Student: The target is an ArsR family transcriptional regulator from Thermoprotei, or possibly one domain of it: MTSNIKKDFIERVLSSPGRYRVLKYLLINGGGNINKISRELDLSYSLVKKYLEEMISVGIVEEIRLGRTRYFTPVWTDPRLRILKELIDSEREE

The starting design is a 91-residue minibinder: MDFIEKFYEAVSNDKLSPETKEKLKEAKKEYSPDDEDFKNEMYEIVHEVVYEKAEEKGYDPDDDEALEKLFSIEEMDKAVKKVIELVKKNQ

Backbone model:
Amino acid sequence: MTSNIKKDFIERVLSSPGRYRVLKYLLINGGGNINKISRELDLSYSLVKKYLEEMISVGIVEEIRLGRTRYFTPVWTDPRLRILKELIDSEREE
Amino acid sequence: MDFIEKFYEAVSNDKLSPETKEKLKEAKKEYSPDDEDFKNEMYEIVHEVVYEKAEEKGYDPDDDEALEKLFSIEEMDKAVKKVIELVKKNQ
Repeated sequence: MTSNIKKDFIERVLSSPGRYRVLKYLLINGGGNINKISRELDLSYSLVKKYLEEMISVGIVEEIRLGRTRYFTPVWTDPRLRILKELIDSEREE
Repeated sequence: MDFIEKFYEAVSNDKLSPETKEKLKEAKKEYSPDDEDFKNEMYEIVHEVVYEKAEEKGYDPDDDEALEKLFSIEEMDKAVKKVIELVKKNQ
């Protein structure tokens, strides 16, 4: 069954510090490009690219082009992301 | 890193693939070499070339620790800075 990664993705993200940090960055900042995310999180370019592509494949992140620059944004209509954003915001407000 | 050195040689000797040359040509038309968007394009190109070389040598793309070490921020920065210097030199 090749769909196992899709069914478990949220669990993978929450148990993977790197993946969680990338998703959290996008939720806080509204989006980003690979180089900026890589630099701000101190994660290699290749790793950030891999994580973003995984998130696109499961439908929680989408890519848009701003000129030639690849820009990645959360799919804000996903209720899982809205819940996670609220949890993140509650920690930052404290 | 051996992959990064091979990339420098390819750029210096004009031995990039046709696809990579076209990406460079299009980026140079649209952006100044000092533009952040040009720099972002150079990160993408360098990553593609280095990744291809790593795959040829049997590198495992699912090994996150290896990815982190192979494409460290410092090594990528050095490679991109060098590419930008070569582009400016050949204008």

What is the site like?

Tutor: The target's helices present Tyr45, Ser46 and Leu47 amid the positive charges of Arg19, Arg39, Lys49 and Lys50. Its strands and their connecting loop add Arg65, Arg68, Thr69 and Arg70. All the structures here are predicted, and the binding outcomes are computed from them rather than measured.

Student: After H47N+V50M+Y51E, does the binder bind more or less avidly?

Tutor: More avidly, the prediction suggests, and this mutant becomes the incumbent. Like the histidine, binder Asn47 rests against target Tyr45 and hydrogen-bonds to Ser46. Binder Tyr51 has no steady contact, whereas Glu51 forms a salt bridge with target Lys49. Position 50 stays off the interface, and the binder's Leu67 backbone gains a hydrogen bond to target Ser44. The charge pair plausibly helps, but the three mutations share the result.

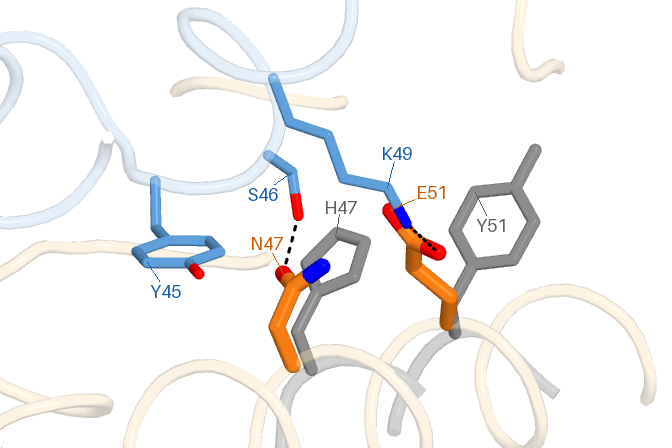
H47N and Y51E beside target Tyr45, Ser46 and Lys49, with old side chains gray, new ones orange and target residues blue. In every panel, a dashed line is a polar contact in that particular model; a bond that most other predictions lack is treated as absent in the text.

Student: Does N40L improve complementarity at the interface?

Tutor: No, predicted binding is about the same, so the incumbent stays. Binder Asn40 hydrogen-bonds to target Asn35, while leucine leans against Asn35 and Thr69. Binder Ile73 also shifts from target Asp42 and Leu43 to Arg39. The new packing may just offset the lost hydrogen bond.

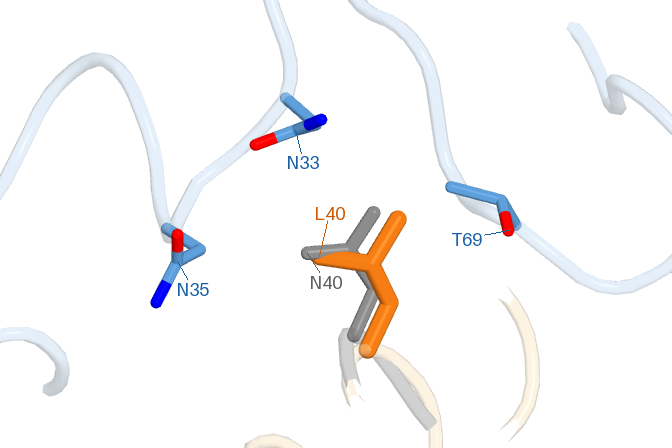
N40L with target Asn33, Asn35 and Thr69.

Student: Does Y43I sacrifice binding strength?

Tutor: Yes, predicted strength falls. Isoleucine still meets target Asn35 and Tyr45 from the binder's third helix, but it has no hydroxyl to keep the tyrosine's hydrogen bond to Arg39. Binder Tyr31 also loses its bond to the backbone of target Arg68. Nonpolar contact alone seems insufficient here.

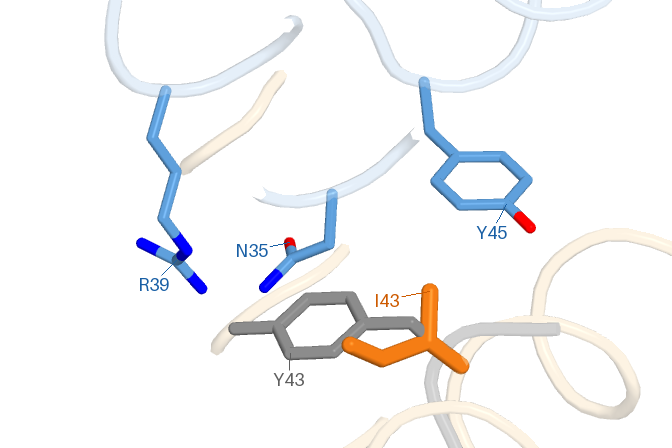
Y43I with target Asn35, Arg39 and Tyr45.

Student: Is binding preserved in the E68Q mutant?

Tutor: Preserved and improved, as modelled, making this the incumbent. In the binder's fourth helix, Glu68 hydrogen-bonds to the side chain and backbone of target Ser44; Gln68 bonds to the backbone of both Asp42 and Ser44. An amide can donate hydrogen bonds as well as accept them, and it may sit more easily beside acidic Asp42. Elsewhere, target Arg68 gains a salt bridge with binder Glu30 and loses its bond to Tyr31.

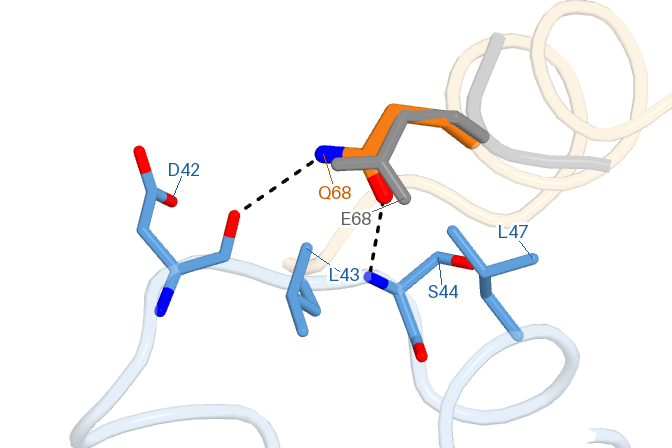
E68Q with target Asp42, Leu43, Ser44 and Leu47.

Student: After D14E+N40D+I73P, is binding more or less avid?

Tutor: Less avid, by the prediction. Binder position 14 has no steady contact either way. Asp40 keeps the hydrogen bond that Asn40 now makes to target Thr69 and adds one to Asn33. Binder Pro73 touches target Asp42 and Leu43, where isoleucine touches Arg39 and Asp42. Proline may disturb the fifth helix, though its effect isn't isolated.

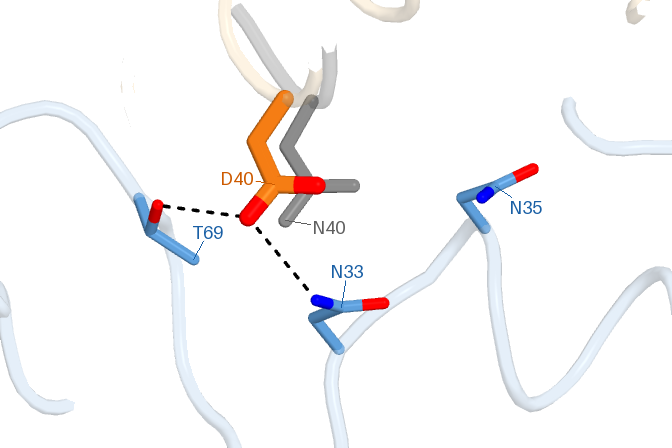
N40D with target Asn33, Asn35 and Thr69.

Student: Does P61L improve the fit with the target?

Tutor: Yes, computed binding improves, and this is the new incumbent. Binder Pro61, in a loop, only grazes target Lys50, and leucine makes no lasting contact, so the benefit looks indirect. The binder's Asp62 backbone gains a hydrogen bond to target Lys50, its Asn47 gains one to Lys49, and its Leu67 settles against Ser46. Removing proline may let the loop adjust.

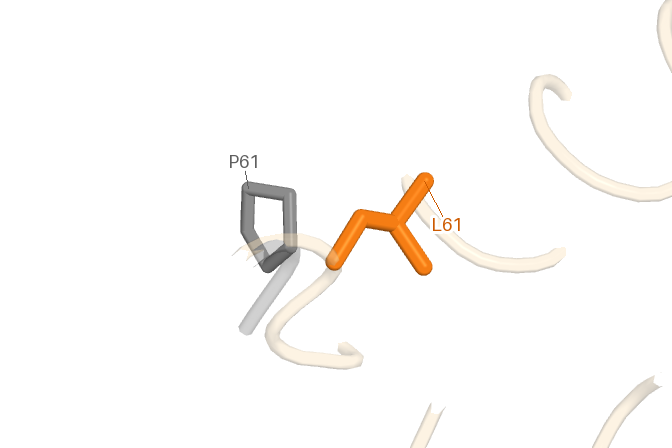
P61L, with no target residue near enough to draw.

Student: Does the reversion N47H sacrifice strength?

Tutor: Yes, it is expected to weaken binding. Histidine retains contact with target Tyr45 and the hydrogen bond to Ser46, but lacks the asparagine's bond to Lys49. Binder Glu51 also loses its salt bridge with that lysine, and binder Tyr43 parts from target Tyr45. The smaller amide seems to suit this polar network better.

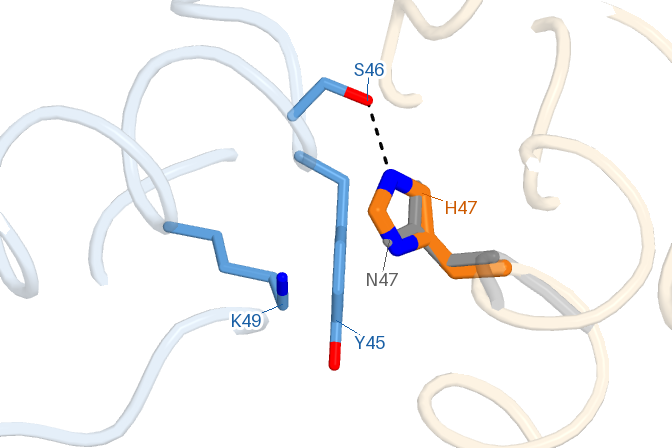
N47H with target Tyr45, Ser46 and Lys49.

Student: Is binding preserved with E51R?

Tutor: No, the prediction has it reduced. Arginine still hydrogen-bonds to target Ser46, but the salt bridge with Lys49 disappears, as does binder Asn47's bond to it. A positive charge is probably unwelcome beside that lysine.

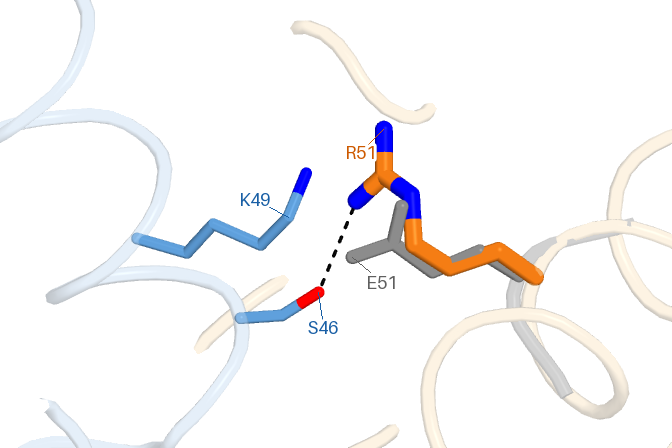
E51R with target Ser46 and Lys49.

Student: After E41D+L67W+Q68W, does the binder hold on more or less avidly?

Tutor: Far less avidly, as computed. Binder Asp41 keeps the salt bridge with target Arg68. Trp67 still touches target Ser46, but gives up leucine's contacts with Leu47 and Lys50 and its backbone bond to Ser44. Binder Trp68 lies against target residues 42 to 44 without glutamine's hydrogen bonds, and binder Glu44 loses target Arg65 and Arg70. Adjacent tryptophans may be too bulky, although no single mutation can be blamed.

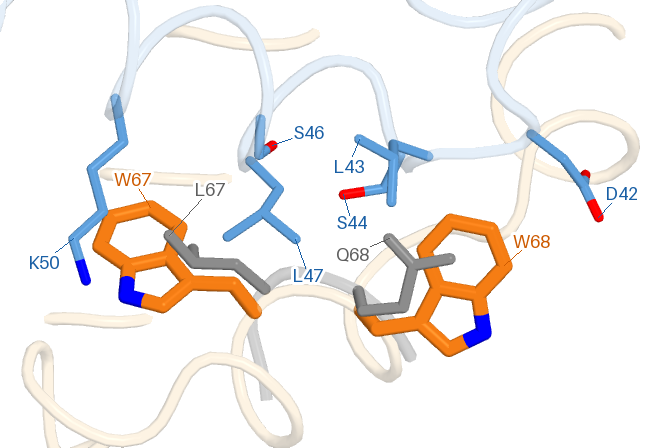
L67W and Q68W with target Asp42, Leu43, Ser44, Ser46, Leu47 and Lys50.

Student: Does L67T improve complementarity?

Tutor: No, modelled binding worsens. Binder Leu67 spans target Ser46, Leu47 and Lys50, while the shorter, more polar threonine reaches only Leu47 and loses the backbone bond to Ser44. Binder Met76 also comes away from target Tyr45. With the tryptophan mutant, this suggests that leucine's size and shape suit the spot.

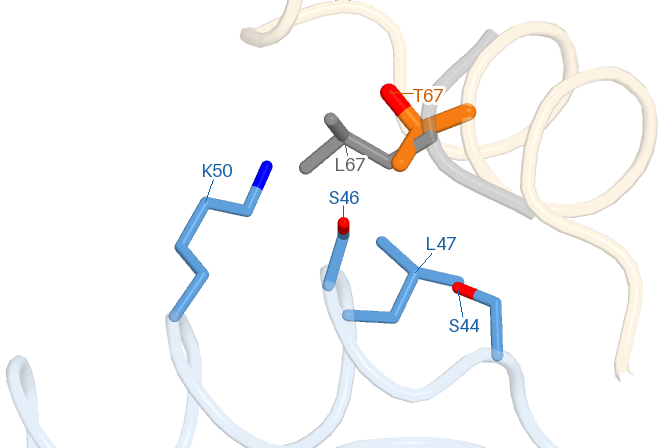
L67T with target Ser44, Ser46, Leu47 and Lys50.

Student: Does D37L cost binding strength?

Tutor: Yes, in the prediction it does. Binder Asp37 hydrogen-bonds to target Thr69; leucine's side chain cannot, and merely brushes it. Binder Asn40 also stops packing against that threonine, and Glu44 against target Arg70. The aspartate may help seat the third helix against the target's strands.

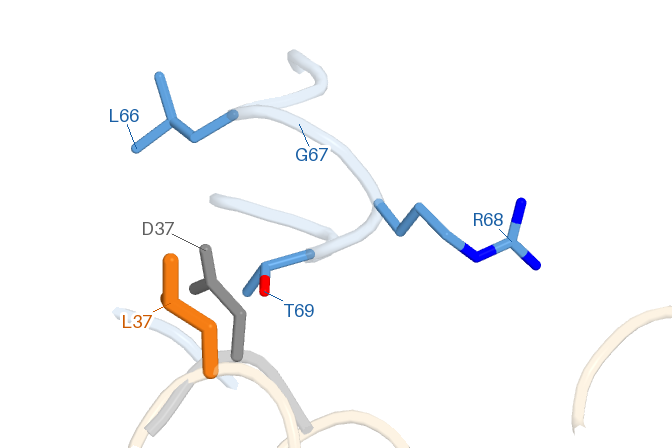
D37L with target Leu66, Gly67, Arg68 and Thr69.

Student: Is binding preserved in the E44P mutant?

Tutor: No, computed binding drops. Binder Glu44 forms a salt bridge with target Arg65 and rests against Arg70, whereas proline only skims target Tyr45. Proline also lacks the backbone hydrogen that a helix uses, so distortion may add to the loss of charge.

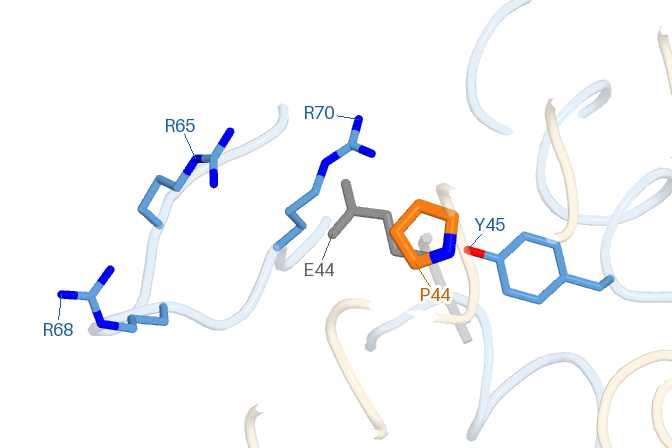
E44P with target Tyr45, Arg65, Arg68 and Arg70.

Student: After N40H+D64I+I73P, is binding more or less avid?

Tutor: Much less avid in the prediction, which no longer places the binder reliably. In the incumbent, binder Asp64 pairs with target Arg19 and Lys50 and hydrogen-bonds to the target's Tyr51, none of which isoleucine's side chain can do. That is a plausible cause, but the other mutations also put contacts with target Thr69, Arg39 and Asp42 at risk.

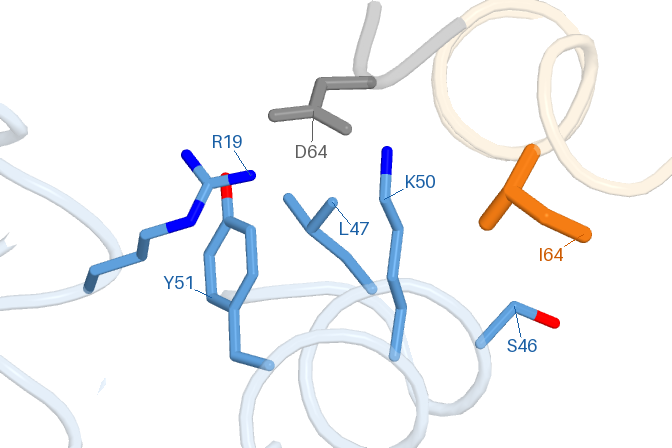
D64I, with the mutant laid onto the incumbent's pose, beside target Arg19, Ser46, Leu47, Lys50 and Tyr51.

Student: Does E51D make the interface more complementary?

Tutor: No, predicted binding worsens. Aspartate keeps both the hydrogen bond to target Ser46 and the salt bridge with Lys49, though binder Phe71 loses touch with Ser46. The shorter side chain may force a small shift, but the contacts don't fully explain the result.

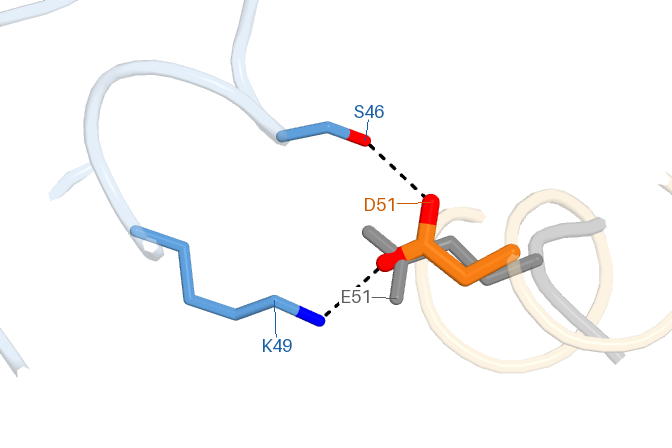
E51D with target Ser46 and Lys49.

Student: Does E36S+D62W+I73Y sacrifice strength?

Tutor: Yes, a great deal by the prediction, and no dependable bound arrangement emerges. In the incumbent, binder Glu36 has no steady contact, the Asp62 backbone bonds to target Lys50, and Ile73 nestles against target Arg39 and Asp42. Large aromatic rings might upset the loop or crowd the interface, but their effects can't be separated.

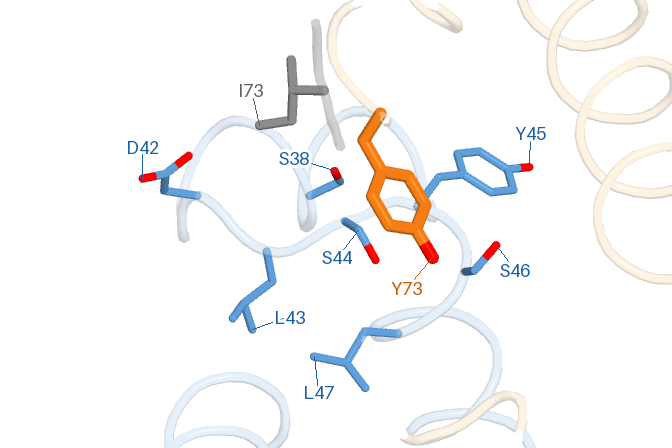
I73Y, with the mutant laid onto the incumbent's pose, beside target Ser38 and Asp42 through Leu47.

Student: Is binding preserved with E41K?

Tutor: No, it is modelled as weaker. Binder Glu41 lies along target Arg68 and forms a salt bridge with it; lysine finds no steady partner. Binder Glu44 also loses target Arg65 and Arg70. This arginine cluster probably repels the added positive charge.

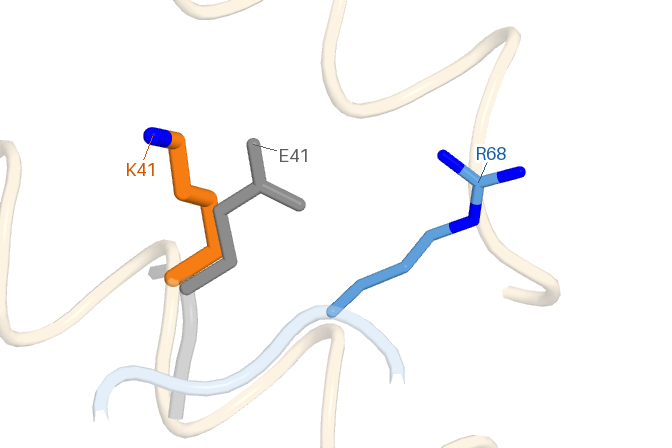
E41K with target Arg68.

Student: After D77P, does the binder bind more or less avidly?

Tutor: Far less avidly, the prediction indicates, and its placement becomes uncertain. Binder Asp77 forms a salt bridge with target Arg39. Proline removes that charge and may also deform the fifth helix, which carries Ile73 and Met76 to the interface.

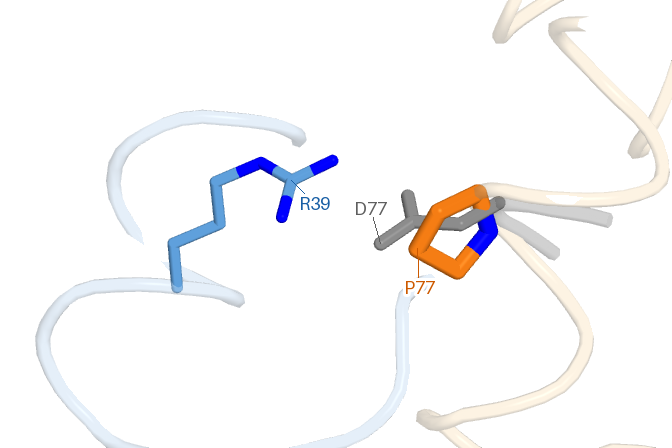
D77P, with the mutant laid onto the incumbent's pose, beside target Arg39.

Student: Does A27D improve complementarity?

Tutor: No, computed binding worsens greatly. Binder Ala27, in the second helix, hardly reaches target Arg68, and aspartate makes no steady contact, so contacts don't account for this. Perhaps a charge here disturbs the packing of the binder's own helices.

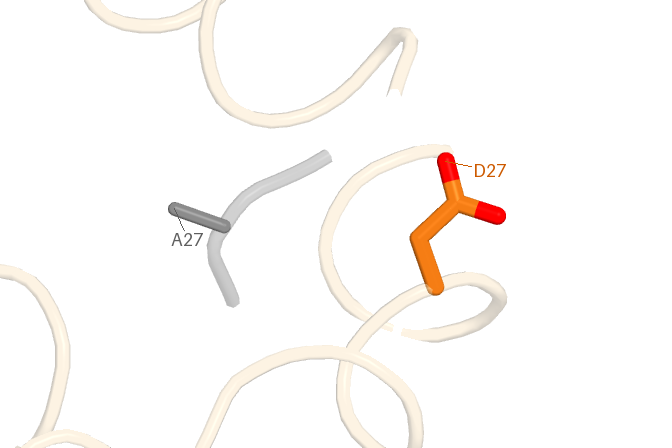
A27D, with the incumbent laid onto the mutant's pose and no target residue near enough to draw.

Student: Which design is best overall?

Tutor: The one carrying H47N+V50M+Y51E+P61L+E68Q. It is predicted to bind far better than the start, with a confidently modelled interface. Its sequence is: MDFIEKFYEAVSNDKLSPETKEKLKEAKKEYSPDDEDFKNEMYEIVNEVMEEKAEEKGYDLDDDEALQKLFSIEEMDKAVKKVIELVKKNQ

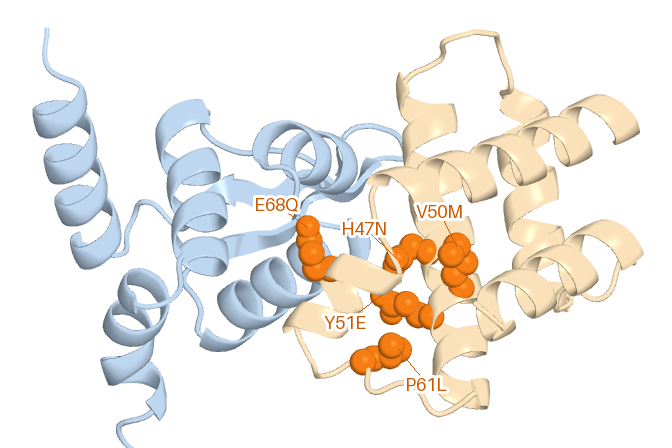
The whole final complex, with the target pale blue, the binder pale orange and side chains that differ from the start as orange spheres.

Student: So what does this target want from a binder?

Tutor: The predictions favor acidic side chains facing its positive charges: binder Glu30 and Glu41 at target Arg68, Glu44 at Arg65, Glu51 at Lys49, Asp64 at Arg19 and Lys50, and Asp77 at Arg39. Reach seems to count too, since glutamate outperforms aspartate at binder position 51.

They also favor well-placed hydrogen bonds: binder Asp37 to target Thr69, Tyr43 to Arg39, a compact Asn47 to Ser46 and Lys49, and a neutral Gln68 to the backbone of Asp42 and Ser44. For nonpolar contact, the binder's Leu67, Phe71 and Met76 cover target Tyr45 through Leu47, with Ile73 against target Arg39 and Asp42. Leucine is preferred to proline at binder loop position 61, and is tolerated at 40.

They disfavor positive charges at binder positions 41 and 51, nonpolar replacements at 37 and 43, threonine at 67, aspartate at 27, and proline at helical positions 44 and 77. Bulky aromatics at 62, 67, 68 and 73 also look risky, though that evidence comes only from combined mutations.